Substitutions in an antibody Fv against a bacterial ribbon-helix-helix protein

The target is a bacterial ribbon-helix-helix domain-containing protein: MGRSTHFRLMNPLEPHTRNVTIGGNRTSIRLERQFWSGLEEIVTREGVPMNALVSRIRASQRGDGSLSSAVRVFIQAYFFALAHNRRPVVPKGYA

The starting Fv, numbered sequentially along each chain, is: VH: QVQLVQSGAEVKKPGASVKVSCKASGYTFTHHYMHWVRQAPGQGLEWMGEIFPGNGETNYNEKFKSRVTMTRDTSTSTVYMELSSLRSEDTAVYYCARSQLFDALLLWGQGTTVTVSS VL: DIQMTQSPSSLSASVGDRVTITCRASQGSDDDLAWYQQKPGKAPKLLIYSASERQTGVPSRFSGSGSGTDFTFTISSLQPEDIATYYCQQSSDNSYTFGQGTKLEIK

The two are predicted to dock like this:
């Protein structure tokens, strides 16, 4: 706390790949560093593990978009809602 | 340390009102729903409603909607639940609880016993 | 409103037994079903959320499964400290509903 007012910027478009487990299967997700940081912050705030969160996002997809894109959209929507004093909404997982 | 601390036990007569408080600490108060759940002696859990402290919006169980009011004070990180027109059936332990993103009630207060008797 | 029917209402089992509790929702859901443990005089404790996700710190003998309207909670090998009342809970748009509870005792 109380550190510099900005963080050191690396290439913000450089993607990093991580594996997550969805339905017992390993799946690779490729996200830019800032999105990994955002996702990790949501995990901490909500007390839910990353696999659970990503699995829920995957389950809400209709098979027409990339998982990485869906995760980025969710991260943006989460923090946008909080910035406007509104409850973040998680996509529903049934179809 | 993350915790929810509730006000002390209350004894009320039928027809009165009760206001229970729940003070949050250790997390960002305005970013998570707070819920109220009650439990009559020997009975199960009953959801009464929720408030989002970030904007004060509430959703009440229809059973209580005409008698319950939930409010918050962001300067003290405290939510309140007021139940009016008390009956003996309202004798219960009243819990506040904070939900997490998947709508599970992760953090619970210690409970407040409200006894309604003539 | 969704109603939750929990079975059984009470049950008695021996240490080491496999224990199964079920919940049935009156209408389909998005699998946001949670299971709670409550010991006498204490607040409920979250064990399982999203039907099958174990909360951090919860022993692996506790598990949940199911989807739609039918959900199952299992203790794979009952321990003495697992004596409690167990509740399921489902959320829907702007509403939360608990099952009536299952009181678990050691025989």

All structures and binding effects here are predictions rather than measurements, and they may be mistaken.

The first mutant carries heavy-chain F52N, G54A and S99G, and is predicted to be neutral relative to the starting design, which stays the reference. F52 lies against target N85, R86 and R87; asparagine trades that packing for a hydrogen bond to the N85 backbone. A54 rests on target N85, and position 99 makes no lasting contact either way. Heavy-chain E50 also gains a salt bridge to target R87, so the new contacts may offset the lost ring.

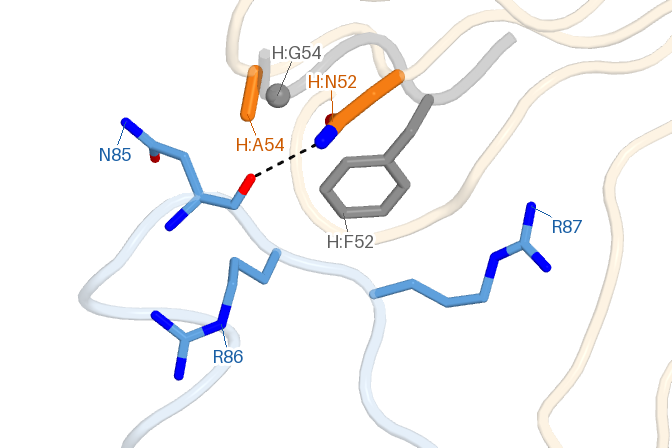
Heavy-chain F52N and G54A beside target N85, R86 and R87, with old side chains gray, new ones orange and target residues blue. The close-ups each come from a single predicted structure, whose polar contacts are dashed; the text goes by what most predictions agree on, which may be fewer bonds.

Heavy-chain D103E with light-chain D93E leaves computed binding about the same. The longer acid at heavy-chain 103 keeps the salt bridge to target R87, while light-chain 93 loses only a glancing contact with target K92. Neither substitution is kept.

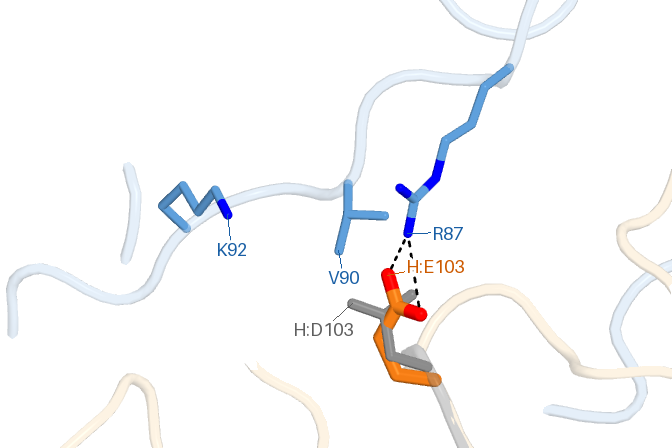
Heavy-chain D103E with target R87, V90 and K92.

Heavy-chain F52G and G54Y with light-chain E53P underperform severely in silico. The mutant cannot be placed reliably on the target, so only the old contacts can guide us. Glycine removes the ring that covered target N85 to R87, a plausible cost, but tyrosine near target N85 or proline near target A52 could also disturb the fit.

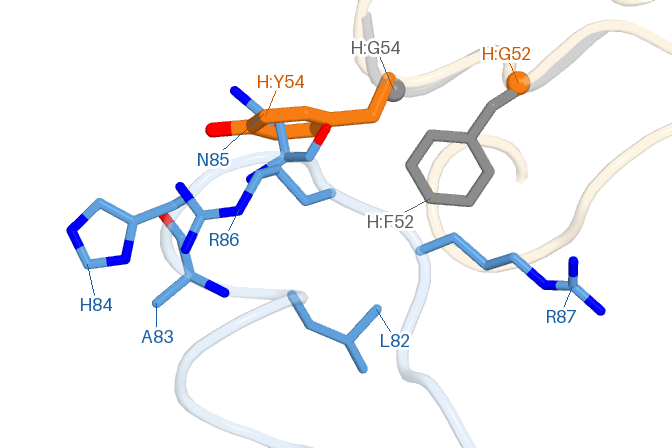
Heavy-chain F52G and G54Y, laid onto the reference pose, with target L82 through R87.

Heavy-chain F52I alone is expected to be a much weaker binder, and no trustworthy complex emerges. Hydrophobicity at this position is evidently not enough. Isoleucine branches close to the backbone and probably cannot lie along target N85, R86 and R87 as a flat ring does.

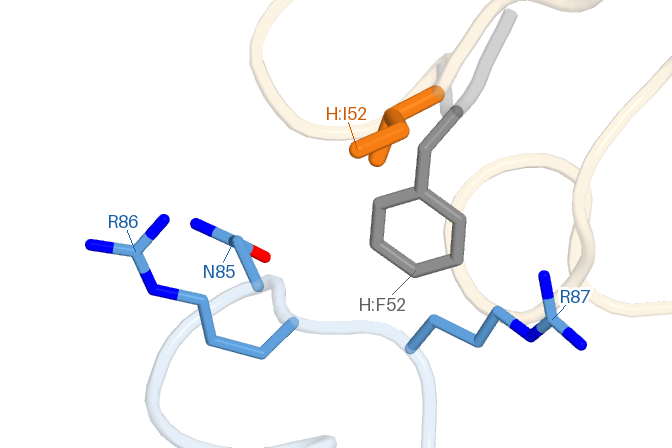
Heavy-chain F52I beside target N85, R86 and R87.

Heavy-chain H31T and L106R together are predicted to be neutral. T31 keeps the packing on target L82 but loses histidine's hydrogen bond to target R45. R106 reaches the backbone of target E46 and G47, where leucine only grazed E46, and heavy-chain H32 gains a hydrogen bond to E46. Gains and losses seem to cancel, and the reference stands.

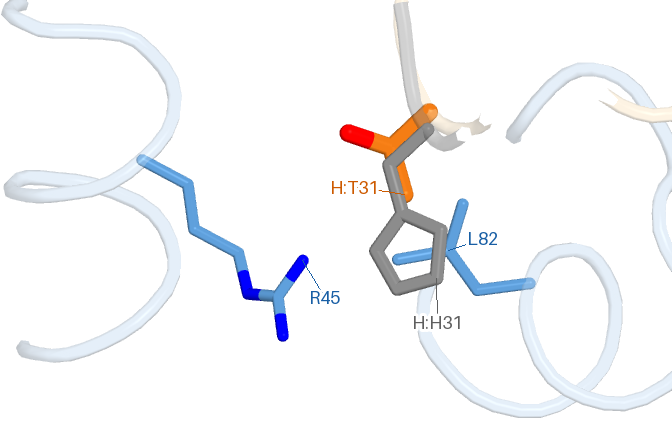
Heavy-chain H31T with target R45 and L82.

With heavy-chain F52W and G54T, computed binding goes down. Tryptophan still covers target R86 and R87, and threonine takes over the contact with target N85, but heavy-chain N55 loses its hydrogen bond to the N85 backbone. Extra bulk at either position may nudge CDR-H2 out of alignment.

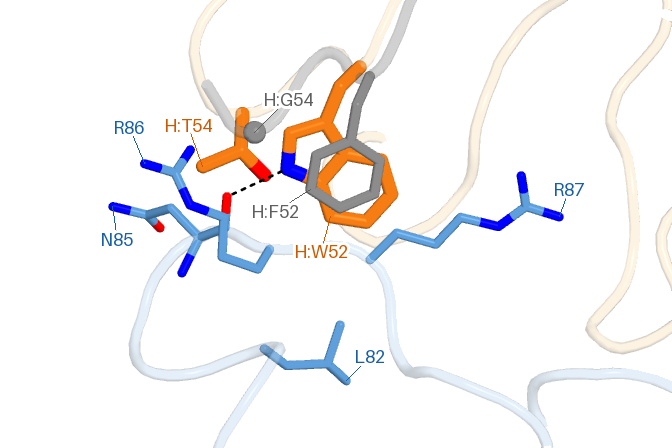
Heavy-chain F52W and G54T near target L82, N85, R86 and R87.

Heavy-chain H32R is expected to reduce affinity sharply. Histidine rests against target R45, whereas the mutant has no dependable binding mode. A likely explanation is that a longer, positively charged side chain is unwelcome so close to a target arginine.

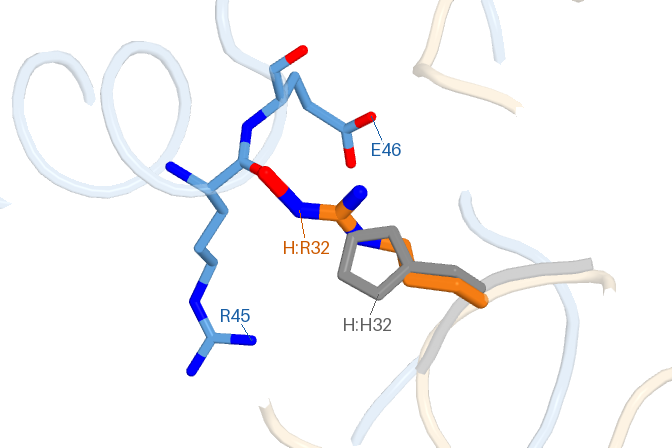
Heavy-chain H32R beside target R45 and E46.

Heavy-chain Y33D is expected to enhance affinity greatly. Tyrosine at this CDR-H1 position only packs against target R87; aspartate keeps the contact and adds a salt bridge. R87 also changes partners, leaving heavy-chain D103 for heavy-chain E57. The gain belongs to this one substitution, probably because it gives the arginine a better arrangement of negative charge. This mutant becomes the reference.

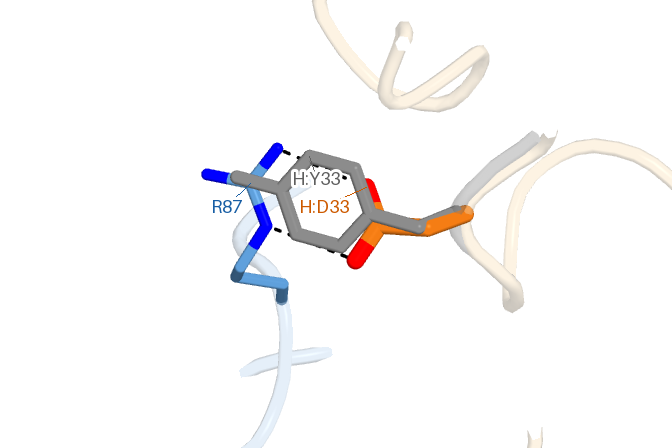
Heavy-chain Y33D with target R87.

Heavy-chain N55L with F102E is predicted to be strongly deleterious, and the position of the Fv becomes uncertain. Leucine cannot make the side-chain hydrogen bond from N55 to the target N85 backbone. Glutamate puts a charge where F102 in CDR-H3 nestled among target V48, A52, L53, R56 and V90. Despite the arginine, that patch is mostly nonpolar, so either substitution could be responsible.

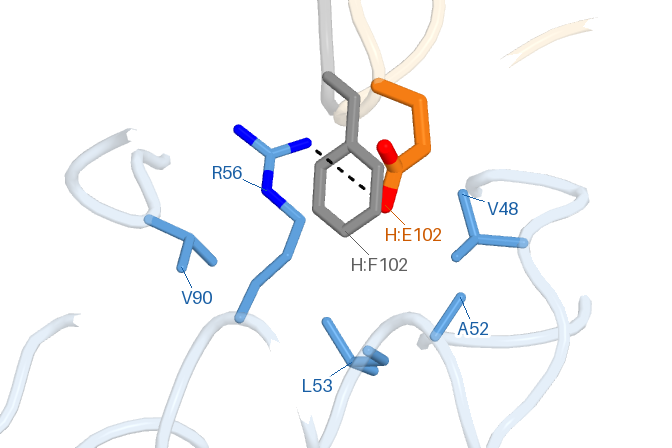
Heavy-chain F102E among target V48, A52, L53, R56 and V90.

Heavy-chain H31L and H32Y send computed binding far down, leaving no reliable structure to inspect. In the reference both histidines meet target R45, H31 through a hydrogen bond. Leucine cannot supply that bond, and tyrosine may crowd the site, but the two effects cannot be separated.

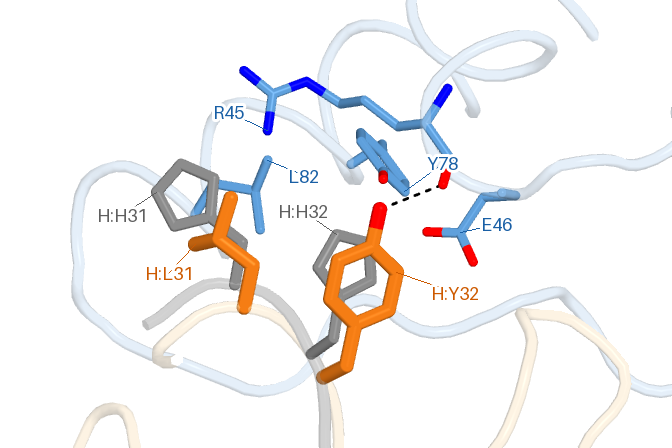
Heavy-chain H31L and H32Y with target R45, E46, Y78 and L82.

A mutant with heavy-chain L101I and L106Q and light-chain D30S outperforms the reference in silico. I101 retains the backbone hydrogen bond to target E46 and the packing on target F74, Y78 and V90, and extends to P88 and V89. Q106 hydrogen-bonds to the backbone of target E46 and G47, which a leucine side chain cannot do. Light-chain 30 merely loses a faint contact with target A95. The CDR-H3 changes look the likelier contributors, and all three substitutions enter the reference.

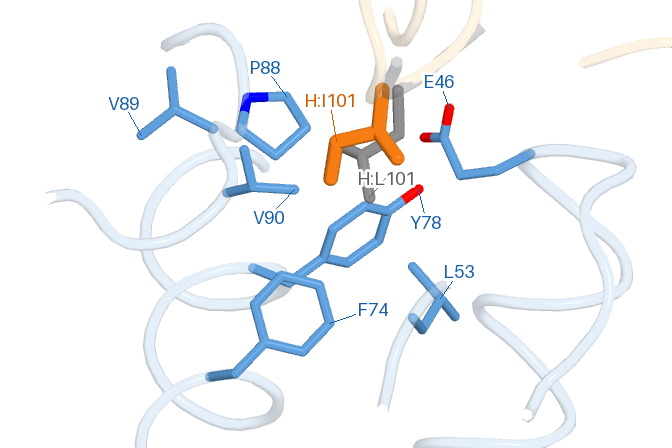
Heavy-chain L101I among target E46, F74, Y78, P88, V89 and V90.

Heavy-chain F52Y and Q106I with light-chain D93S are expected to leave affinity essentially unchanged. Tyrosine preserves the ring packing on target R86 and R87 and adds a hydrogen bond to the R86 backbone. Isoleucine gives up the bonds to target E46 and G47, perhaps cancelling that gain, and light-chain 93 stays uninvolved. None is carried forward.

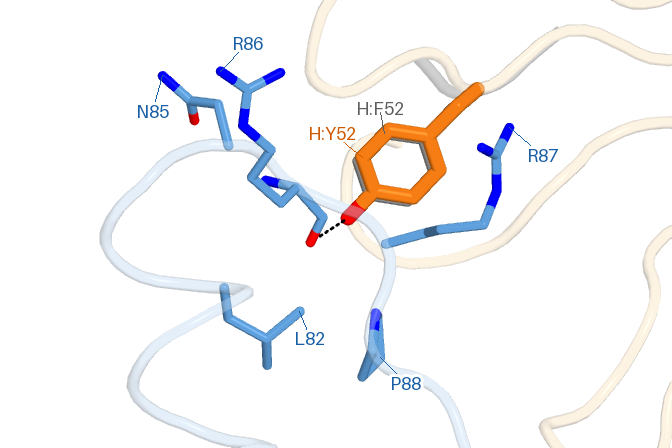
Heavy-chain F52Y beside target N85, R86, R87 and P88.

With light-chain S29I and S92Y, computed binding goes up. Serine 92 in CDR-L3 had no stable contact, but tyrosine lies against target A95 and bonds through its own backbone to target K92. Position 29 stays off the target, although nearby light-chain S30 gains a hydrogen bond to the target Y94 backbone and light-chain D31 a salt bridge to target R56. The pair appears to engage the target's C-terminal tail more fully, and both join the reference.

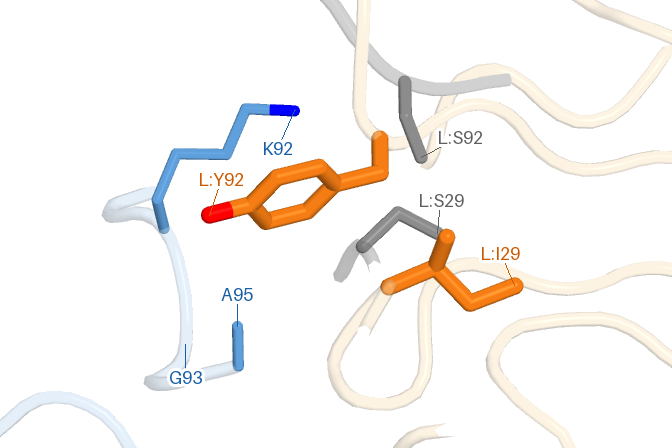
Light-chain S92Y and S29I with target K92, G93 and A95.

Heavy-chain I101E with light-chain S50D is expected to be a far weaker binder, and the prediction settles on no clear pose. I101 sits among target Y78, P88, V89 and V90 and against target E46, so glutamate would face both nonpolar surroundings and a like charge. That seems the likelier problem, since light-chain S50 only brushes target R56, but the aspartate is not tested alone.

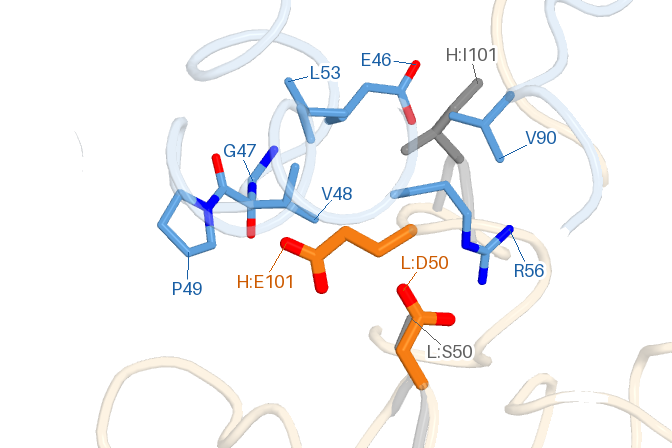
Heavy-chain I101E and light-chain S50D, laid onto the reference pose, with target E46, V48, L53, R56 and V90.

Heavy-chain D33Y, F52Y and Q106I underperform by a wide margin in silico. Target R87 loses its salt bridges to heavy-chain D33 and E57 and returns to heavy-chain D103. Y52 again bonds to the target R86 backbone, while I106 gives up the bonds to target E46 and G47. Those two substitutions appeared earlier in a neutral mutant, so suspicion falls mainly on the loss of aspartate 33.

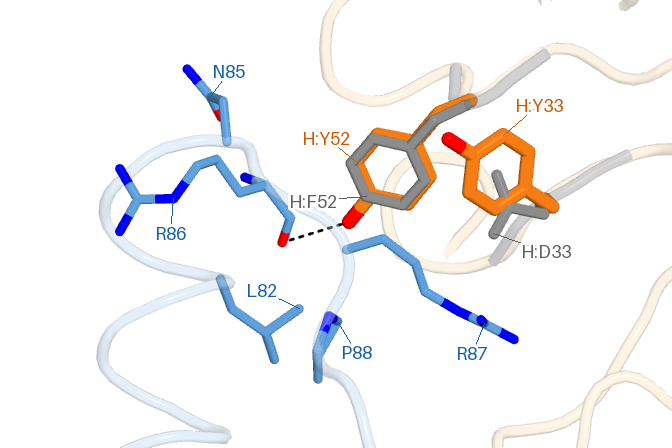
Heavy-chain F52Y and D33Y near target N85, R86, R87 and P88.

Heavy-chain F52V and N55M with light-chain G28N are predicted to be highly deleterious. Valine loses the ring's contacts with target R86, R87 and P88, and methionine loses the hydrogen bond to the target N85 backbone. Light-chain 28 had little contact to lose, but light-chain S30 lets go of target Y94, as heavy-chain E57 does of target R87. New bonds from heavy-chain T30 and D103 apparently cannot make up for the loosened CDR-H2.

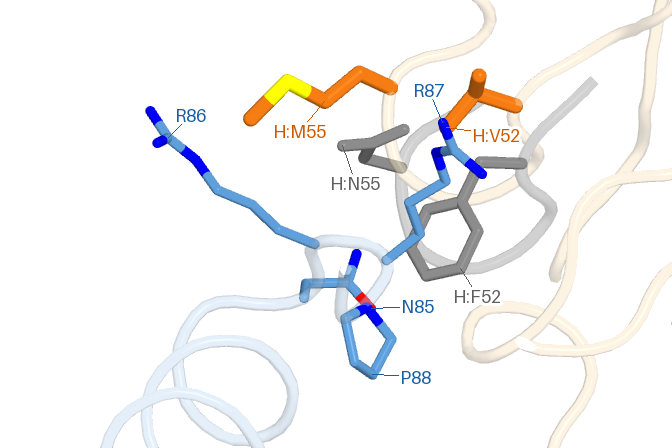
Heavy-chain F52V and N55M with target N85 through P88.

Heavy-chain Q100T with light-chain D32Y and Y92W is expected to reduce affinity. T100 still touches target V48, and W92 retains the contacts with target K92 and A95. Y32, however, replaces salt bridges to target R56 and K92 with packing and a hydrogen bond to R56. The lost charge is a plausible cause, though heavy-chain F102 and Q106 and light-chain S30 also shed contacts.

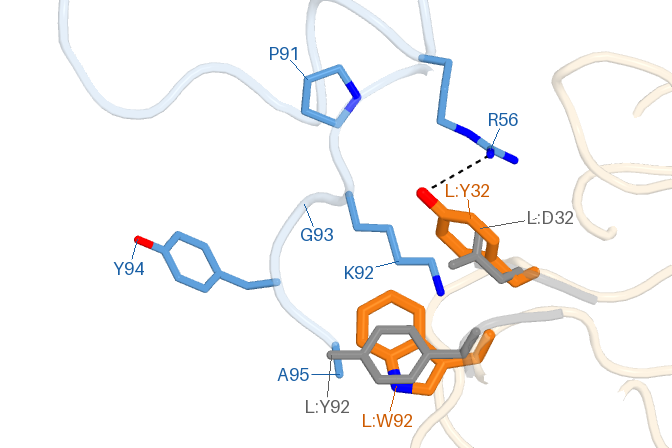
Light-chain Y92W and D32Y with target R56, K92, Y94 and A95.

With heavy-chain H31N, D33Y and F52Y, computed binding goes down. N31 keeps histidine's contacts with target R45 and L82 and adds a hydrogen bond to target Y78, and Y52 bonds to the target R86 backbone. Yet target R87 again exchanges heavy-chain D33 and E57 for D103 as its salt-bridge partner, which suggests that the added hydrogen bonds do not repay that loss.

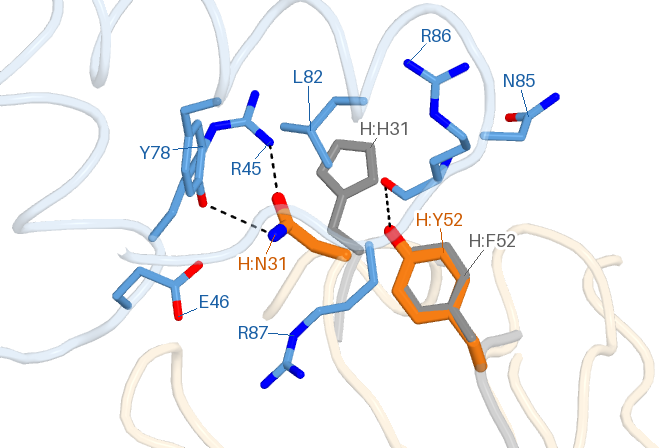
Heavy-chain F52Y and H31N with target R45, Y78, L82, R86 and R87.

The best design overall carries heavy-chain Y33D, L101I and L106Q and light-chain S29I, D30S and S92Y. Its interface is modelled with confidence, and it is expected to be a much stronger binder than the starting Fv. Its sequence is: VH: QVQLVQSGAEVKKPGASVKVSCKASGYTFTHHDMHWVRQAPGQGLEWMGEIFPGNGETNYNEKFKSRVTMTRDTSTSTVYMELSSLRSEDTAVYYCARSQIFDALQLWGQGTTVTVSS VL: DIQMTQSPSSLSASVGDRVTITCRASQGISDDLAWYQQKPGKAPKLLIYSASERQTGVPSRFSGSGSGTDFTFTISSLQPEDIATYYCQQSYDNSYTFGQGTKLEIK

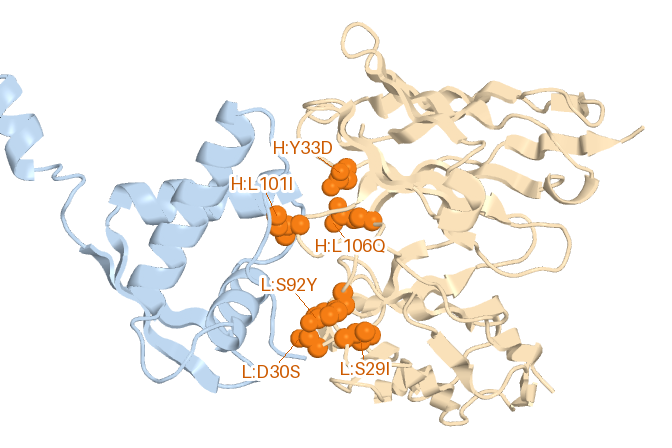
The whole final complex, with the target pale blue, the Fv pale orange and side chains that differ from the start as orange spheres.

Against this target, the predictions favor acidic side chains facing its basic residues. The clearest case is aspartate at heavy-chain 33, which joins heavy-chain E57 around target R87. Light-chain D31 and D32 similarly meet target R56, and D32 also reaches target K92. At the nonpolar patch formed by target V48, L53, Y78 and P88 to V90, they favor hydrophobic residues, here heavy-chain I101 and F102.

Along target N85 to R87, they favor heavy-chain N55 and a flat side chain of moderate size at heavy-chain 52: phenylalanine, with tyrosine or asparagine tolerated in combinations. Near target R45, they favor histidine at heavy-chain 32 and a polar residue at 31. A hydrogen-bonding side chain at heavy-chain 106 for the target E46 and G47 backbone, and light-chain Y92 against the target's tail, also appear useful, though neither is tested alone.

The predictions argue against acids at heavy-chain 101 or 102, arginine at heavy-chain 32, glycine, valine or isoleucine at heavy-chain 52, nonpolar residues at heavy-chain 55, and removing the charge at heavy-chain 33 or light-chain 32. Most of these warnings are inferred from combined substitutions; only those about heavy-chain R32, I52 and position 33 rest on a single change.